Stepwise edits to a minibinder against a tubulin/FtsZ GTPase domain-containing protein

The target is a tubulin/FtsZ GTPase domain-containing protein from Eumetazoa.

Target sequence: MREIVHIQAGQCGNQIGAKFWEVISDEHGIDPTGTYHGDSDLQLDRISVYYNEATGGKYVPRAILVDLEPGTMDSVRSGPFGQIFRPDNFVFGLVSS

Starting binder: DRMREIIRLLKPLVERLGKYAEGFVIEVVREGDNYTLYVSYVFKVDGRYVLTEVEIPSDSLEALRRAIEAVIRRIDREVAALQ

The two are predicted to dock like this:
């Protein structure tokens, strides 16, 4: 069984990642709210590669989004599929000592 | 949980790239006992953006750990060369 971990960071990393998830969501019948609207068991079998199933039957990308500078995450969240990402997967700033 | 372990292994790489890179994408694809590490990152060198892409297949979780460490050492060498 194929499974992924996907991490994207910075303006360029998050722009590329946003497009990736838009394309993957469209291919698997998942709308911007994380709701599956397809009618194919093959789509459902493949969704677990890219998504976790969350409470309420929503599908959430297996993606961790890292904000390396202020404003990047706001840009991602305001994009076409920006609301599909789980807020807990947003990492703001890296702690340094 | 295999996915949580992979995320844990990636944490030092994320922290190192987060400190120095303008942006990055890391992906680990697991298929059976095989793990492929994809890393793309951008450094700013003399006012130019330089993209580096690395693909390292591994046949075990331990081999994946070593691949991650190798990428970190590469990043450390590249950072040292910029100073």
């Amino acid at each position: 069984m194929r499974e992924i971990v996907h991490i994207q960071a910075g303006q360029c990393g998050n722009q590329i990642g946003a497009k990736f998830w838009e394309v993957i969501s469209d291919e698997h019948g998942i709308d911007p709210t994380g709701t599956y609207h397809g009618d194919s068991d093959l789509q459902l079998d493949r969704i677990s590669v890219y998504y976790n199933e969350a409470t309420g039957g929503k599908y959430v990308p297996r993606a961790i989004l890292v904000d390396l500078e202020p404003g990047t995450m706001d840009s991602v969240r305001s994009g076409p599929f920006g609301q599909i990402f789980r807020p807990d997967n947003f990492v703001f700033g890296l702690v340094s000592s | 949980d295999r996915m949580r372990e992979i995320i844990r292994l990636l944490k030092p790489l994320v922290e190192r790239l987060g400190k120095y890179a303008e942006g990055f994408v890391i992906e680990v694809v697991r298929e059976g006992d095989n793990y492929t590490l994809y890393v793309s990152y951008v450094f700013k060198v003399d006012g130019r953006y330089v993209l580096t892409e690395v693909e390292i297949p591994s046949d075990s979780l331990e081999a994946l750990r070593r691949a991650i460490e190798a990428v970190i050492r590469r990043i450390d060498r590249e950072v040292a060369a910029l100073q």

All structures and binding outcomes described here come from computation, and none from experiment.

Step 1 makes V29Q and R30F in the binder's first strand. V29 rests on target R2 and I4, while R30 forms a salt bridge and a backbone hydrogen bond with target E3. The predicted outcome is no real change in binding, so the starting binder remains the working design. Q29 hydrogen-bonds to target R2, and F30 keeps the backbone bond and lies against target E3 and I4, perhaps offsetting the lost salt bridge.

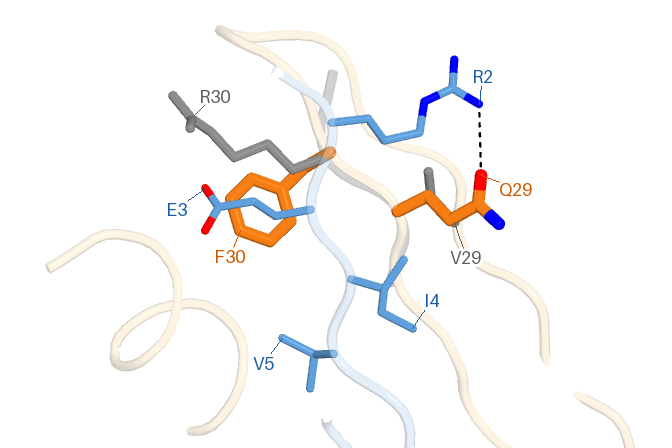
R30F and V29Q beside target R2, E3, I4 and V5, with old side chains gray, new ones orange and target residues blue. In every panel, a dashed line is a polar contact in that particular model; some don't hold up in repeat predictions, and the text doesn't count them.

Step 2 combines M3L, E27M and R30P. M3, in the first helix, touches target E3, as does R30, and E27 hydrogen-bonds to target H6. Scored against the target, this variant shows a large gain in predicted affinity and becomes the working design. P30 gives up both bonds to E3 but nestles against target R2, E3, I4 and V49. M27 covers target H6 and F20, while L3 makes little contact. Broader nonpolar packing may explain the gain, though no edit is isolated.

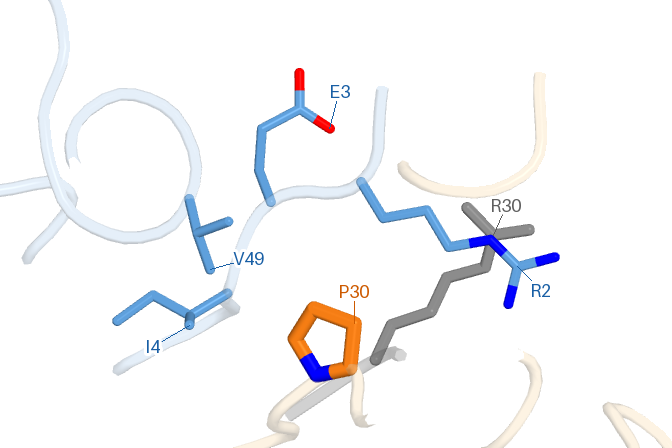
R30P with target R2, E3, I4 and V49, the old binder overlaid on the new pose.

Step 3 makes L3A and M27K, where L3 grazes target E3 and V5 and M27 covers target H6 and F20. Carrying these edits, the binder is predicted to bind far worse, and both are dropped. K27 keeps the same partners, but P30 loses target V49. Lysine may suit this aromatic patch poorly, although L3A could contribute.

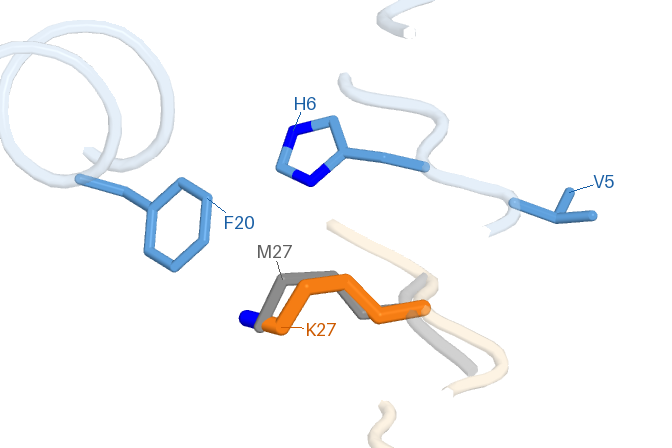
M27K with target V5, H6 and F20.

Step 4 pairs D1S, at a loop position without lasting target contact, with M27R, again over target H6 and F20. The outcome is a predicted gain in binding, and both edits are kept. R27 retains the packing and adds a hydrogen bond to H6. Since S1 also stays clear of the target, arginine is the likelier cause, and its flat guanidinium group generally suits aromatic neighbours.

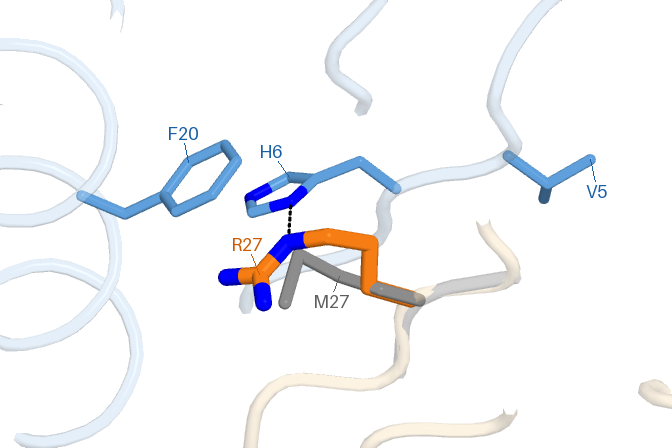
M27R with target V5, H6 and F20.

Step 5 makes V25P, P30E and V42L. V25 contacts target Q8, G13 and I16, P30 contacts target M1 through I4 and V49, and second-strand V42 contacts target C12. The variant shows a large loss of computed affinity and is discarded. No reliable bound arrangement emerges, so contacts cannot explain the result, though proline at 25 could distort the pairing strand.

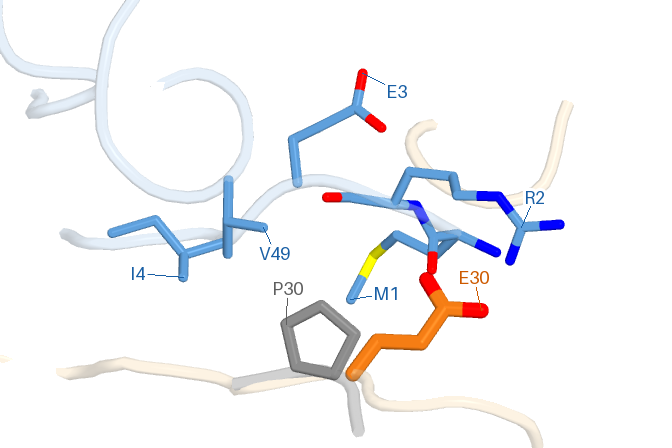
P30E with target M1 through I4 and V49, the variant overlaid on the earlier design's pose.

Step 6 makes P30R, at the same patch around target V49, and D59N, in a loop with no stable target contact. With these edits, the binder is expected to bind far worse, and neither is kept. R30 regains both bonds to target E3 but lacks proline's wider packing, and binder R2, L3 and I6 all leave target M1. Packing here appears to be worth more than the polar bonds.

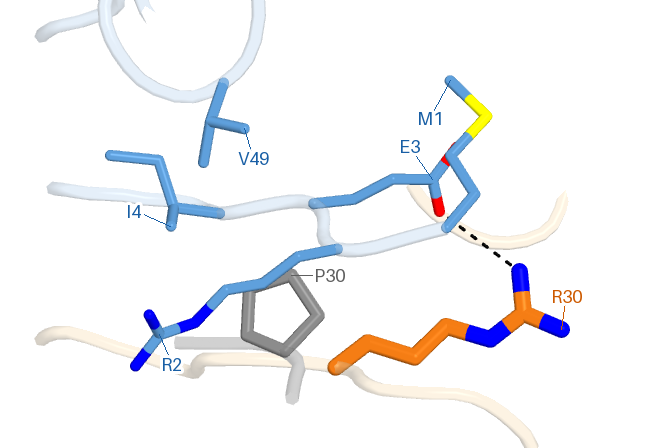
P30R with target M1 through I4 and V49.

Step 7 makes I7A, E22K and F24N. Binder I7 touches target V5, E22 skims target G10 through C12, L68 and E69, and F24 both packs and pairs its backbone with target A9. The outcome is a predicted loss of binding, and the working design stands. N24 keeps only the backbone bond, A7 shifts to target L94, and P30 loses target V49. Reduced hydrophobic cover of target V5 and A9 is a plausible cause.

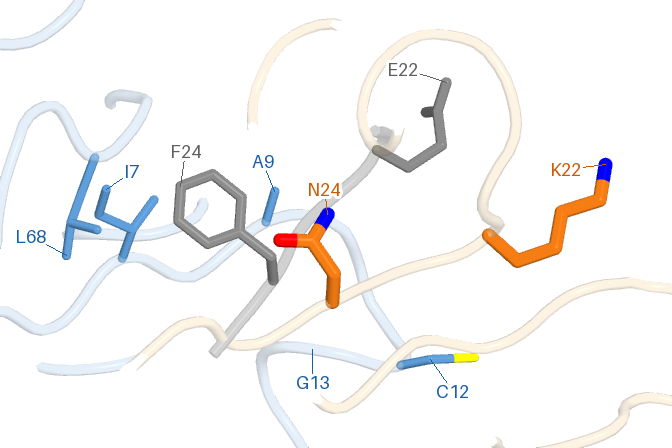
F24N and E22K with target I7, A9, C12, G13 and L68.

Step 8 makes I6S, I26K and L51Y. I6 rests on target M1, I26 shares a backbone hydrogen bond with target I7, and third-strand L51 brushes target I16. Predicted affinity falls sharply, and the variant is set aside. It cannot be placed on the target with confidence. Putting polar residues at two hydrophobic positions may disturb the fold or the interface.

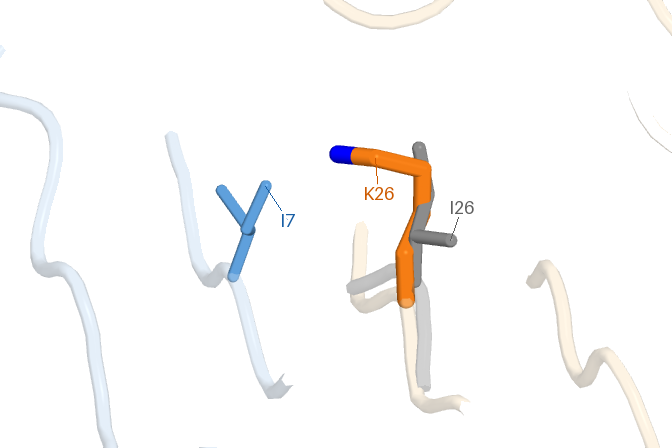
I26K with target I7.

Step 9 makes I7V and G18L in the first helix and S40A in the second strand. Binder I7 touches target V5, G18 only skirts target L94, and S40 has no lasting contact. Carrying these edits, the binder is predicted to bind better and becomes the working design. L18 packs against L94, A40 just reaches target I16, V7 loosens from V5, and V28 gains target M1. The new leucine pairing may be responsible, but the three effects are not separated.

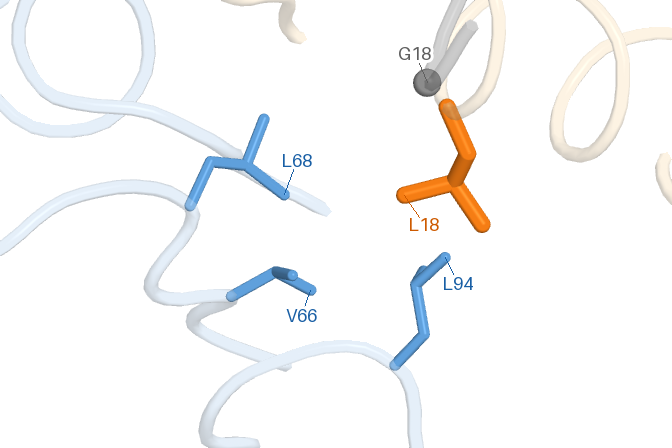
G18L with target V66, L68 and L94.

Step 10 makes F24R, R27V and V42I. F24 lies on target A9, V42 on target C12, and R27 on target H6 and F20, by now without its hydrogen bond. The outcome is a large predicted loss of binding, and the edits are dropped. No dependable complex is modelled, so lost packing at 24 and 27 is only a possible explanation.

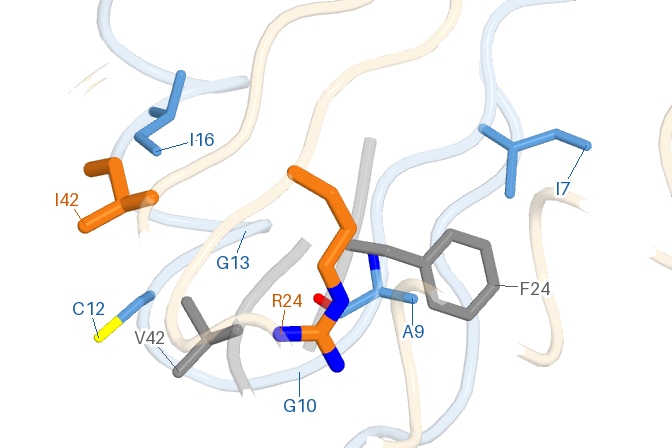
F24R and V42I with target I7, A9, G10, C12, G13 and I16.

Step 11 makes L10E and I26L, where helical L10 contacts target V5 and I26 pairs with target I7. The variant shows essentially no change in computed affinity and is not adopted. E10 only grazes target V5 and I7, and L26 keeps the backbone bond. A main-chain contact plausibly tolerates such a similar side chain.

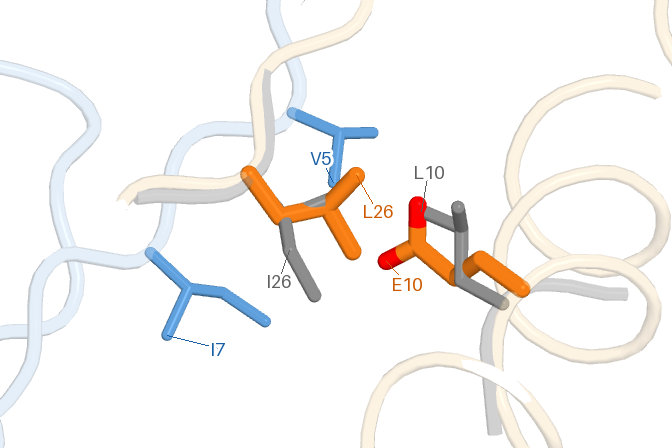
I26L and L10E with target V5 and I7.

Step 12 makes L18G, R27E and P30R, restoring three starting residues. L18 contacts target L94, R27 target H6 and F20, and P30 target M1 through I4 and V49. So edited, the binder is predicted to bind far worse, and the working design stands. E27 and R30 recover their polar bonds, but the three positions lose target L94, F20 and V49, which again suggests that packing matters more.

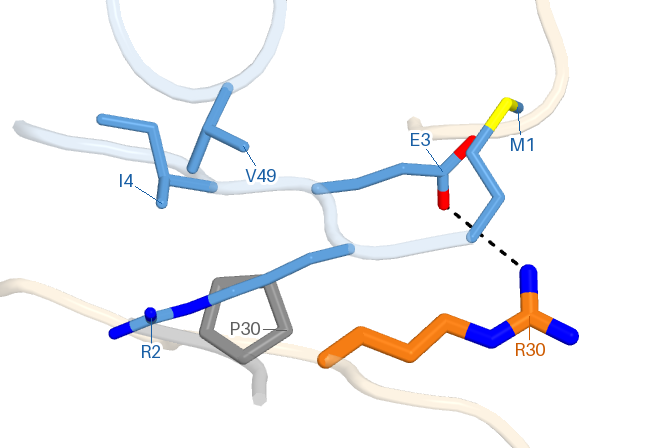
P30R with target M1 through I4 and V49.

Step 13 makes F24Y, V29D and P30F, whose old residues meet target A9, I4 and the patch around V49, respectively. The outcome is a large predicted loss of binding, and nothing is kept. No convincing pose is available to explain it. Aspartate, a poor strand former, and the removal of proline are both suspects.

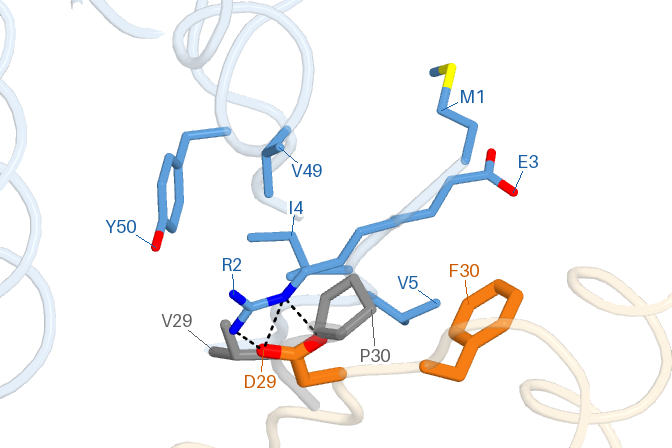
P30F and V29D with target M1 through V5, V49 and Y50.

Step 14 makes L3M and P30R. L3 touches target M1 and E3, both also part of the P30 patch. The variant shows a large loss in modelled affinity and is rejected. Both new residues bond to E3, yet position 30 loses target I4 and V49, and binder R2, I6 and V28 leave M1. The resemblance to step 6 points to P30R.

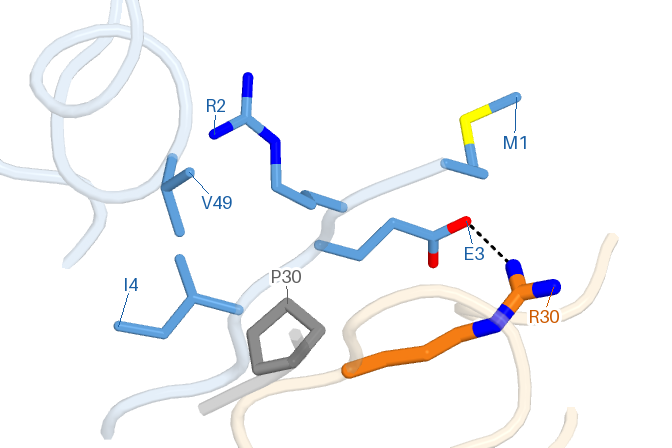
P30R with target M1 through I4 and V49.

Step 15 makes R2N, E22A and A40I. Binder R2 rests on target M1, E22 skims target G10, C12, L68 and E69, and A40 brushes target I16. Carrying these edits, the binder is expected to bind like the working design, which is retained. I40 now packs against I16 and D33 forms a salt bridge with target R2, while N2 and V28 lose M1. These changes may cancel.

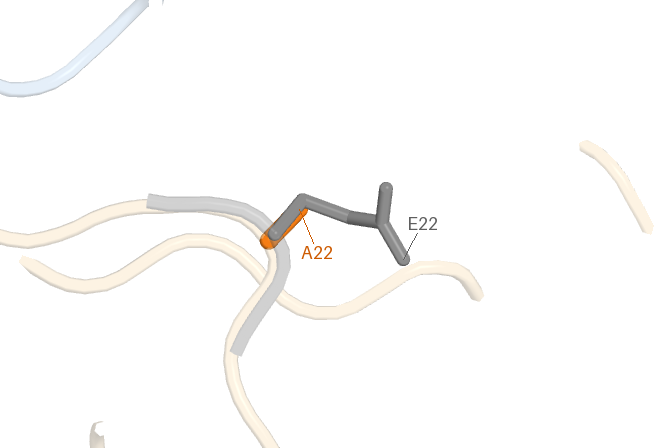
E22A, with no target residue near enough to draw.

Step 16 makes E22H, V28I and P30W. E22 lightly meets the same target loops, V28 touches target M1 and pairs with target V5, and P30 occupies its patch by target V49. The outcome is a large predicted loss of binding, and the edits are dropped. H22 gains packing with target C12, and W30 engages target E3, I4 and V5 but misses V49. Binder positions 2, 6, 28 and 30 all lose M1, suggesting that bulk cannot reproduce proline's fit.

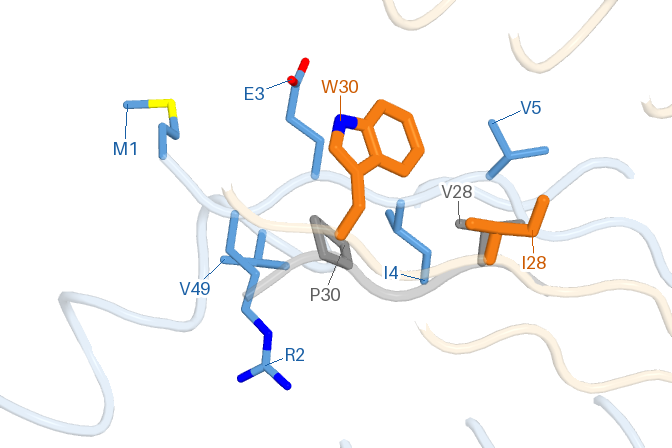
P30W and V28I with target M1 through V5 and V49.

Step 17 makes I6Y and R27K, where I6 touches target M1 and R27 covers target H6 and F20. The variant shows a large loss in predicted affinity and is not kept. K27 retains both partners, but Y6 and binder R2 lose M1, and L10 loses target V5. Tyrosine may dislodge the helix, though lysine also accompanied the loss in step 3.

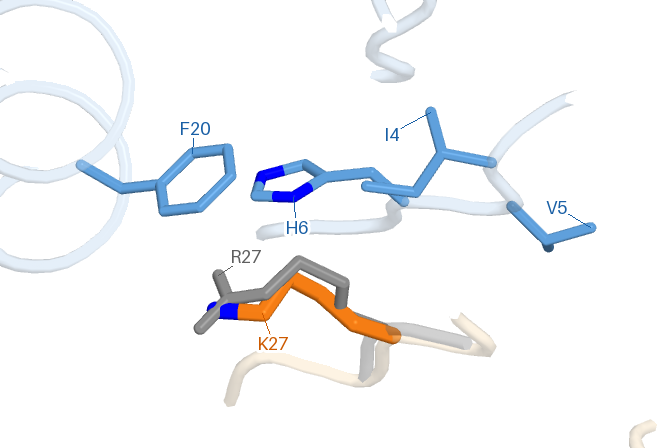
R27K with target I4, V5, H6 and F20.

The best design is that of step 9, which carries D1S, M3L, I7V, G18L, E27R, R30P and S40A. It is predicted to bind far better than the starting binder, through a confidently modelled interface.

Final binder: SRLREIVRLLKPLVERLLKYAEGFVIRVVPEGDNYTLYVAYVFKVDGRYVLTEVEIPSDSLEALRRAIEAVIRRIDREVAALQ

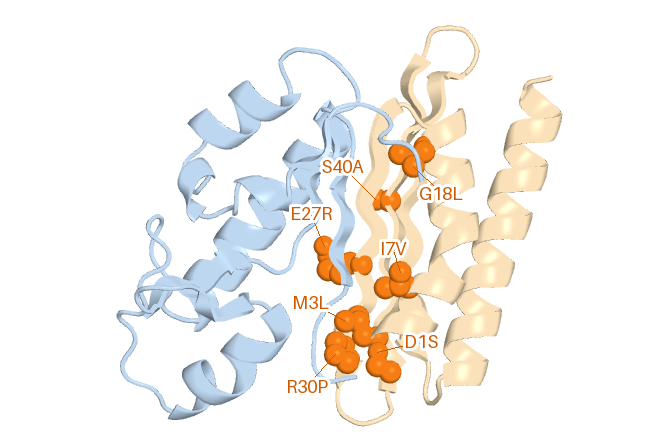
The final complex, with the target pale blue, the binder pale orange and side chains that differ from the start as orange spheres.

The predictions favor a binder strand whose positions 24, 26 and 28 pair through the backbone with target A9, I7 and V5. Hydrophobic side chains accompany this pairing: phenylalanine at 24, isoleucine or leucine at 26, and valines at 25, 28, 29 and nearby 42. The clearest preference is for proline at 30, against target M1 through I4 and V49, since every variant that removes it is predicted to bind far worse, although always alongside other edits. Arginine is favored at 27, over target H6 and F20, and more tentatively leucine at 18, against target L94, and aliphatic residues at 3 and 6, around target M1. The predictions disfavor trading the packing at 30 for a salt bridge or a large ring, and placing lysine at 27. On the weaker evidence of combined edits, they also disfavor proline at 25 and charged residues at 24, 26 or 29.